# Reshaping a nanobody against a cupin domain

An arginine stands out at this binding site, a positive charge in the company of valines, tyrosines, methionines and acidic residues. The target was a cupin domain from Actinomycetes, and the binder a 125-residue nanobody with three binding loops, CDR1 to CDR3. Every structure and effect on binding described here came from computation, and none was measured.

Target sequence: MRHFVSESAESYVVGEVDVARWEQFGLGDVMPFNAMWYTVPPGVSSPRDCHPELELSVVISGTAAVETGGTITEVAKGSCFLLDSEEAHVIHNRSTDEPVMVFTTYWMPLGSTPDAVVAGEGTR

Starting nanobody: EVQLLESGGGLVQPGGSLRLSCAASGRYVSSYYMGWFRQAPGKGREFVATISWNGESTYYGDSVKGRFTISRDNSKNTAYLQMNSLRAEDTAVYYCAALRGPFSNVDNPKAFEYWGQGTQVTVSS

In silico complex, binder last:
Amino acid sequence: MRHFVSESAESYVVGEVDVARWEQFGLGDVMPFNAMWYTVPPGVSSPRDCHPELELSVVISGTAAVETGGTITEVAKGSCFLLDSEEAHVIHNRSTDEPVMVFTTYWMPLGSTPDAVVAGEGTR
Amino acid sequence: EVQLLESGGGLVQPGGSLRLSCAASGRYVSSYYMGWFRQAPGKGREFVATISWNGESTYYGDSVKGRFTISRDNSKNTAYLQMNSLRAEDTAVYYCAALRGPFSNVDNPKAFEYWGQGTQVTVSS
């Protein structure tokens, strides 16, 4: 068993958002997807982001206001959201005093590589 | 795994121009942001420019805005840095770097996964 702690992980800032990528843990030989923690400070919005990878996220603390396609959806602690490939988005923290922390997994669309995320039988 | 190969470095006079190339090879190379960083003797790596995976967004360090232009050709998996109005302070080893994924931190070298070997640019005063 390996144990990972977000508070001690190396992080960097993207437009005021603290981002700690799991690449620092050297798990590429056992994890067929990527992961990160990120923290949006109170009153901050992330930069607009758009990338080929899909993202599945869970809100660890606070409430994320997720903007996509002109719609904002509030995602509370313990709830999840999925962003599709090339779905442009902004993560807002509308709280004045509580940070939003999110755990995210991300991967390339299945059609982009035969061995991307789940190899084998093809369907769930 | 991604491999990056820089070319086009050399000696140039102040006010001159130079074009660097970075050829990328490997898995998913068309999904990577491509960036240029530079390191002068006795200094840390300085952000120069980054271009998004689809070429739609470009980012520049303050010291090079208006003088340098980054571009890419995804049919060749190559990024280019056009450097104009060169100055002595542009003298450095220039590194190509690659990054993919959400929250691509386009100006922080710690966010970049893959690096080239570097190419020397010397601007003689």

Residues are numbered sequentially along each chain, not by an antibody convention. Each variant was built from and compared with the working design, the best one up to that point.

## 1. p.Phe103Glu

This CDR3 mutation was predicted to be deleterious. The binder's Phe103 had nestled among target Val14, Val17, Val19, Met36, Tyr38 and Ser46, its backbone hydrogen-bonded to Arg21 and Asp49. With glutamate, the complex could not be modelled reliably. Burying a carboxylate in such a nonpolar pocket probably cost too much, and the starting design was kept.

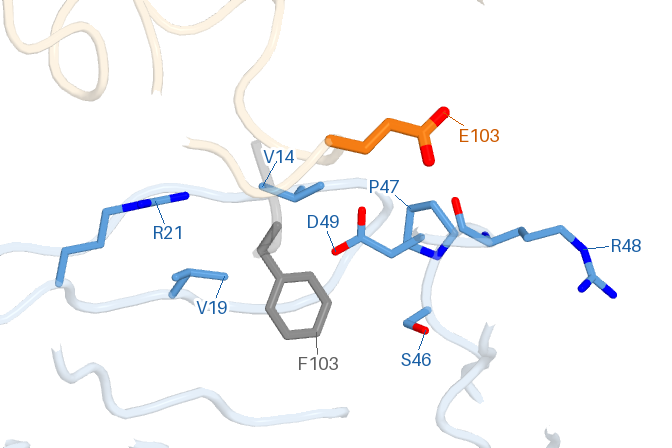
The mutation p.Phe103Glu is overlaid on the earlier pose, with the old side chain gray, the new one orange and target residues, including Val14, Val19 and Arg21, blue. Only one of the repeated predictions is pictured each time, with dashes for its possible hydrogen bonds; the description keeps to bonds found in a majority of the models.

## 2. p.Gly101Gln + p.Pro102Asn

The pair underperformed in silico and was discarded. In CDR3, Gly101 had made a backbone hydrogen bond to target Glu53, while Pro102 made one to target Arg21 and rested against Met36, His51, Glu55 and Tyr106. No dependable binding arrangement emerged for the variant. Glycine permits unusual backbone angles and proline restricts them, so the loop may have lost its shape, though neither mutation could be blamed individually.

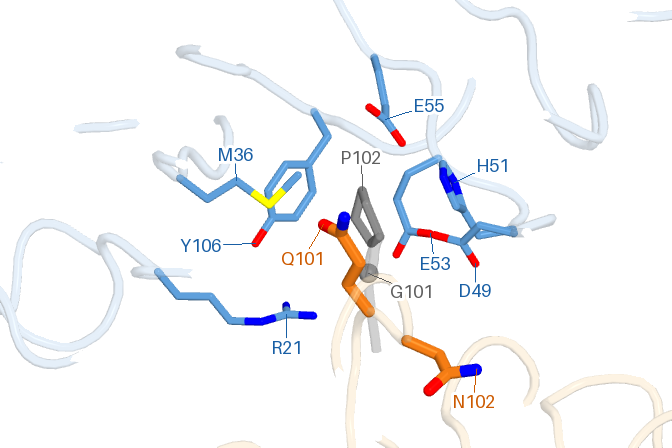
The mutations p.Gly101Gln + p.Pro102Asn are overlaid on the earlier pose near target Arg21, Met36, Glu53 and Tyr106.

## 3. p.Ala111His

Predicted affinity was higher with this CDR3 mutation, and the variant became the working design. Both alanine and histidine touched target Tyr12, but an imidazole ring plausibly offered the tyrosine more surface than a methyl group. The gain came although binder Phe103 lost its backbone hydrogen bond to target Arg21, and binder Asn105 its contact with target Val14.

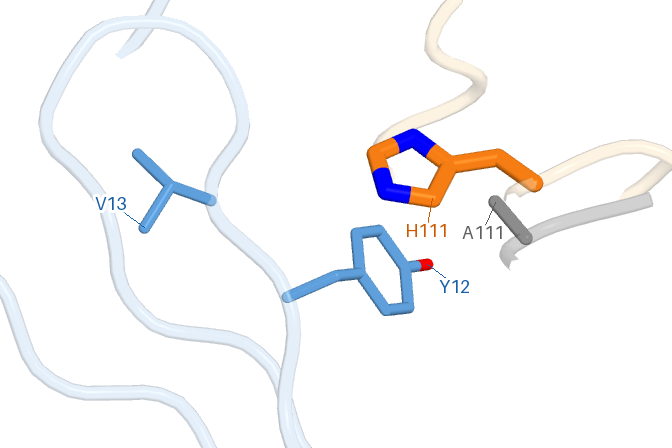
The mutation p.Ala111His is shown beside target Tyr12 and Val13.

## 4. p.Gly26Met

This CDR1 mutation was predicted to be neutral and was not retained. Glycine had grazed target Ala116 and Val117, and methionine merely brushed Ala116, so the added bulk apparently found little to grip. Elsewhere, binder Trp53 gained contact with target Cys50, while binder Arg100 lost its salt bridge to target Glu53.

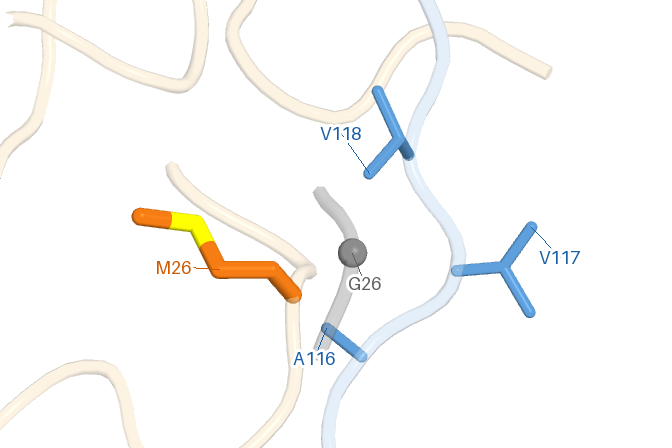
The mutation p.Gly26Met is shown near target Ala116, Val117 and Val118.

## 5. p.Asn54Asp

Aspartate at this CDR2 position was predicted to stabilize the complex and was carried forward. Asparagine had lacked a consistent partner, whereas aspartate came just within reach of target Arg48, suggesting charge attraction.

The binder also shifted. Its Tyr28 gained target Pro52 and Glu86, its Ser31 traded target Met108 for His51, and its Trp53 left target His51 and Pro52. The benefit may therefore have been spread across the interface.

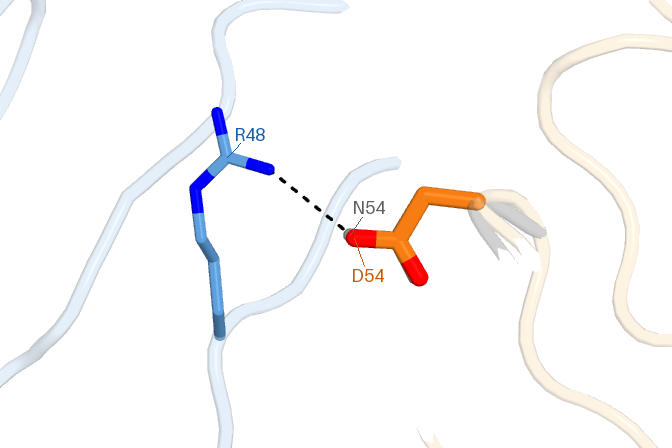
The mutation p.Asn54Asp is shown near target Arg48, with the old binder overlaid on the new pose.

## 6. p.Asp54Gln

Glutamine at the same position was predicted to be strongly deleterious, so aspartate stayed. The light contact with target Arg48 disappeared, and binder Arg100 no longer lay against target Pro52 and Glu53. Both neutral amides had now fared worse than aspartate, pointing to the value of a negative charge here.

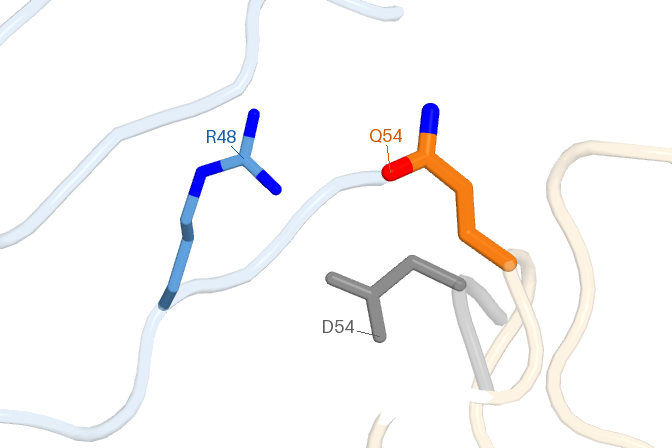
The mutation p.Asp54Gln is shown near target Arg48.

## 7. p.Asn105Leu + p.Glu113Gln

Together, these CDR3 mutations outperformed the working design in silico, and both were adopted. Leucine preserved asparagine's contact with target Tyr12, with a nonpolar surface likely better suited to the ring. Position 113 had no steady partner before or after, although glutamine removed a charge that had lain near target Glu23 in the starting design. Their separate contributions were unknown.

Binder Tyr28 and Tyr32 gained target Pro109 and Pro52, respectively, and binder Gly101 recovered its backbone bond to target Glu53. Some contacts lapsed, including binder Trp53 with target Ala88 and binder His111 with target Arg21.

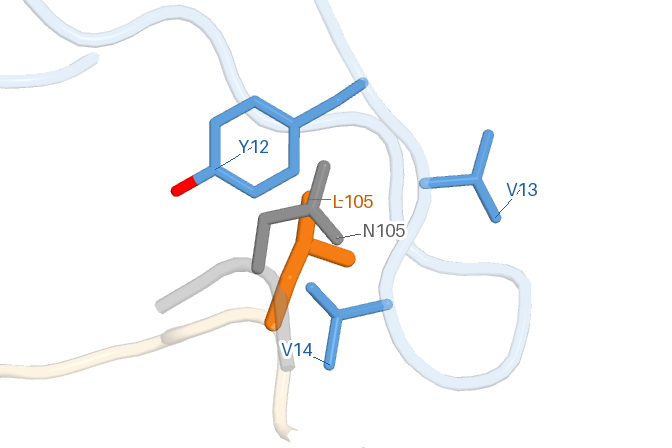
The mutation p.Asn105Leu is shown beside target Tyr12, Val13 and Val14.

## 8. p.Tyr33Gly

Predicted affinity was lower with this CDR1 mutation, which was not adopted. The tyrosine had only skimmed target Arg48, Asp49 and Cys50, and glycine made no lasting contact.

Neighboring CDR1 residues lost their hold: Arg27 on the backbone of target Gly111, Tyr28 on target Pro109, and Ser31 on target Glu86. New contacts, including a hydrogen bond from binder Trp53 to the target's Arg48 backbone and a salt bridge from binder Lys110 to target Glu10, did not compensate. The ring may have helped position its own loop.

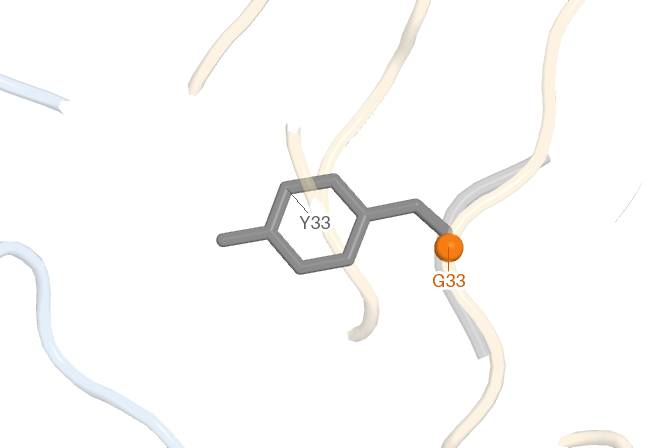
The site of p.Tyr33Gly is shown with the old binder overlaid on the new pose and no target residue close enough to draw.

## 9. p.Tyr33Gly + p.Glu56Asp

This combination was predicted to destabilize the complex and was dropped. Binder Gly33 again lacked the tyrosine's light contacts, and the same CDR1 interactions disappeared. Neither glutamate nor the shorter aspartate at CDR2 position 56 engaged the target, and the exchange provided no rescue.

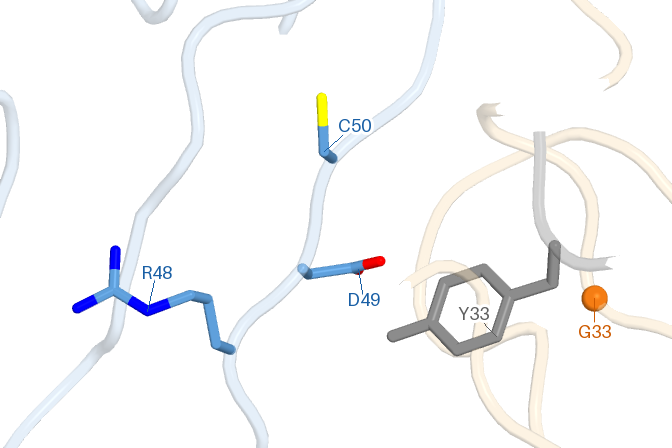
The p.Tyr33Gly mutation of this pair is shown near target Arg48, Asp49 and Cys50.

## 10. p.Val106Pro

Proline at this CDR3 position performed on a par with valine in silico, leaving the working design unchanged. Neither residue touched the target consistently, and the loop seemed to tolerate a more constrained backbone. Binder Arg27 lost its hydrogen bond to target Gly111, suggesting that this bond alone mattered little.

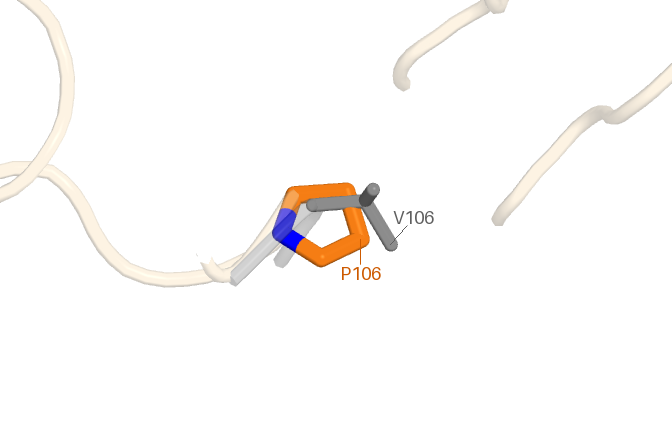
The site of p.Val106Pro is shown with no target residue close enough to draw.

## 11. p.Arg100Leu

This CDR3 variant underperformed in silico, and arginine was kept. Its long side chain had lain along target Pro52, Glu53 and Met108 and formed a salt bridge with Glu53. Leucine offered only a backbone hydrogen bond to target Arg21. Because variant 4 had lost the salt bridge without a net penalty, arginine's reach probably mattered alongside its charge.

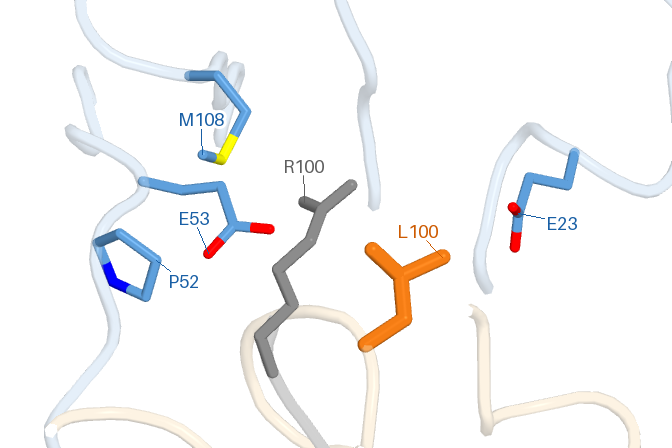
The mutation p.Arg100Leu is shown among target Glu23, Pro52, Glu53 and Met108.

## 12. p.Tyr33Gly + p.Glu56Asp + p.Val106Pro

The triple mutation was predicted to be neutral and was not carried forward. None of the new residues held a steady target contact. Binder Trp53 regained target Ala88 and binder His111 regained target Arg21, while binder Gly101 lost its bond to target Glu53.

This variant differed from variant 9 only by the proline, which thus appeared to offset that pair's penalty despite being neutral alone. The contacts did not reveal how.

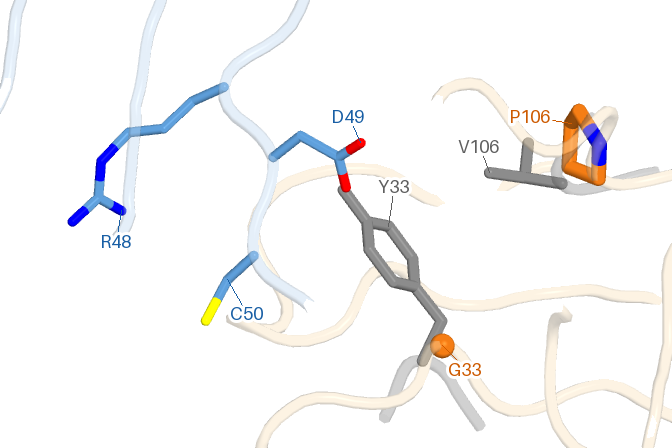
The mutations p.Tyr33Gly + p.Val106Pro from this variant are shown with target Arg48, Asp49 and Cys50.

## 13. p.Tyr32Thr + p.Arg100Val + p.Leu105Phe

Predicted affinity was far lower, and all three mutations were rejected. In CDR1, threonine lost the tyrosine's contact with target Pro52. In CDR3, valine kept Pro52 but gave up target Met108 and Glu53, salt bridge included. Phenylalanine extended leucine's contact with target Tyr12 to Val13 and Val14. The losses plausibly outweighed that gain, but phenylalanine was never tested alone.

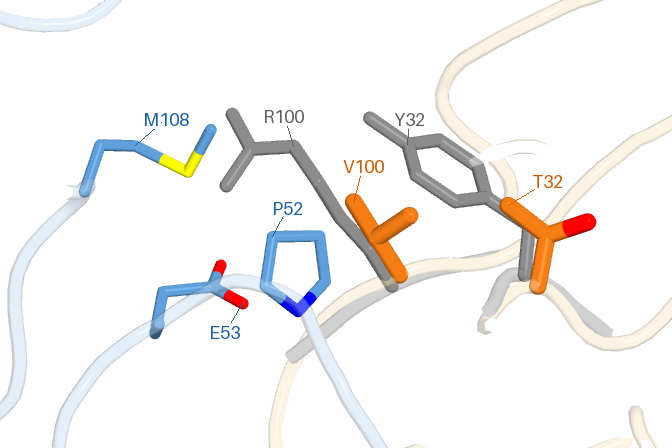
The mutations p.Tyr32Thr + p.Arg100Val from this variant are shown beside target Pro52, Glu53 and Met108.

## 14. p.Tyr32Asn

On its own, this mutation was predicted to be deleterious, and tyrosine remained. The binder's ring had rested against target Pro52, which asparagine scarcely reached. Aromatic faces pair well with proline rings, and neither small polar replacement tried here preserved that packing.

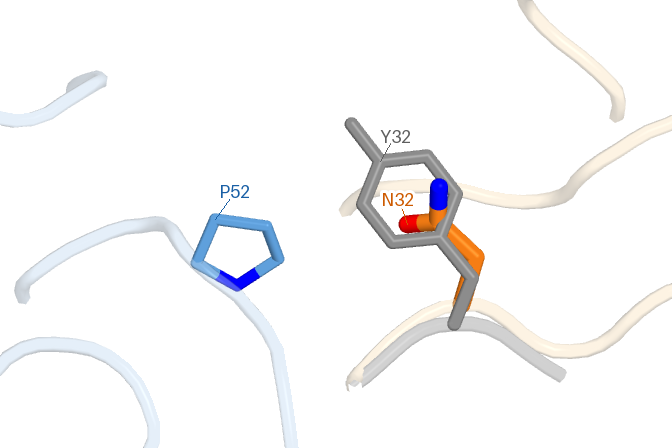
The mutation p.Tyr32Asn is shown beside target Pro52.

## 15. p.Tyr28Lys

Lysine at this CDR1 position was predicted to destabilize the complex and was not kept. Tyrosine had spanned target Pro52, Glu86, Met108 and Pro109. Lysine engaged none of them steadily, not even the oppositely charged glutamate, and binder Arg27 lost its bond to target Gly111. The patch appeared to prefer a broad ring to a flexible, charged chain.

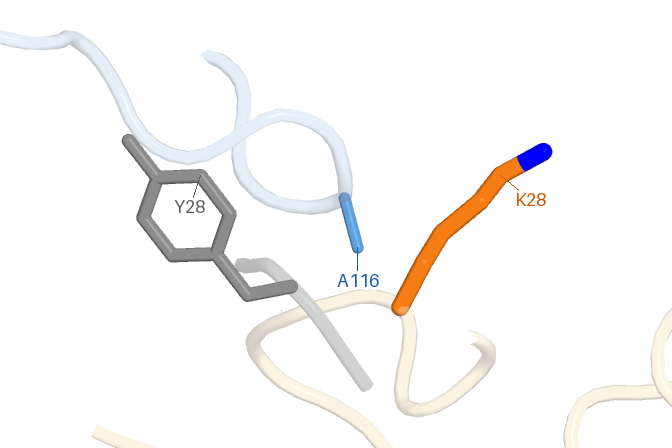
The mutation p.Tyr28Lys is shown near target Ala116, with the old binder overlaid on the new pose.

## 16. p.Tyr33Gly + p.Leu99Gln + p.Val106Pro

This combination was predicted to be beneficial and became the working design. Binder Gly33 gave up the tyrosine's light contacts, and CDR3 positions 99 and 106 had no steady partner before or after. Binder Ser31, Trp53 and His111 gained target Cys50, Ala88 and Arg21, respectively, while binder Arg27 lost its bond to target Gly111.

The effect seemed indirect, perhaps arising from how the loops settled. Relative to variant 12, this one both added Gln99 and retained Glu56, so glutamine alone could not be credited.

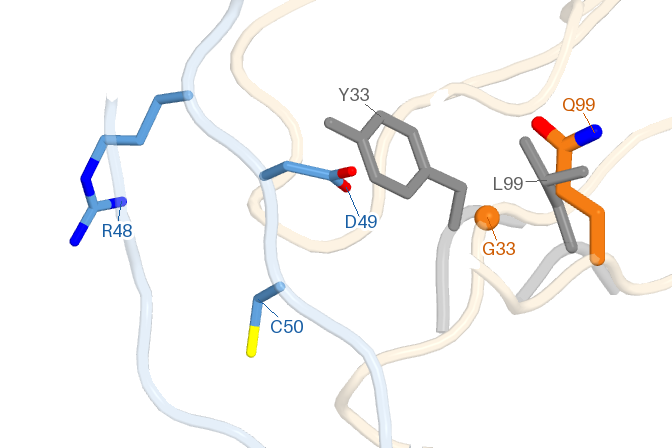
The mutations p.Tyr33Gly + p.Leu99Gln from this variant are shown with target Arg48, Asp49 and Cys50.

## The final design

Variant 16 was the best overall, carrying p.Tyr33Gly + p.Asn54Asp + p.Leu99Gln + p.Asn105Leu + p.Val106Pro + p.Ala111His + p.Glu113Gln. It far outperformed the starting nanobody in silico, and its interface was predicted with confidence.

Final nanobody: EVQLLESGGGLVQPGGSLRLSCAASGRYVSSYGMGWFRQAPGKGREFVATISWDGESTYYGDSVKGRFTISRDNSKNTAYLQMNSLRAEDTAVYYCAAQRGPFSLPDNPKHFQYWGQGTQVTVSS

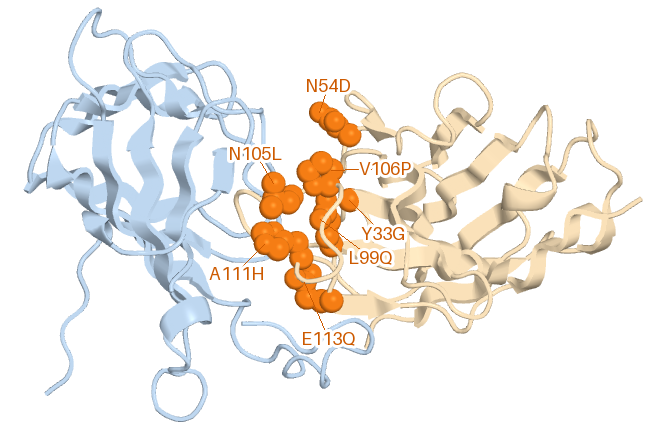
The final complex is shown with the target pale blue, the binder pale orange and side chains that differ from the start as orange spheres.

## What the target wants from a binder

The predictions favored a CDR3 tip of Gly101, Pro102 and Phe103, with backbone hydrogen bonds to the target and an aromatic ring in the pocket lined by its Val14, Val17, Val19, Met36 and Tyr38. Beside target Tyr12, they favored histidine at binder position 111 and leucine at 105, the latter adopted only together with Gln113.

Around target Pro52, the models preferred aromatic rings at binder positions 28 and 32 and a long, positive side chain at 100. In the final model, binder Arg100 formed salt bridges with target Glu53 and Asp115. Binder position 54 favored a short acid, which by then formed a salt bridge with target Arg48, next to the surface covered by the unmutated binder Trp53.

The predictions argued against charge in the Phe103 pocket, replacing the glycine–proline pair with polar residues, neutral amides at 54, shorter nonpolar residues at 100, and giving up the rings at 28 and 32. Removing binder Tyr33 was tolerated only in variants that also carried Pro106, so such mutations were best judged in combination.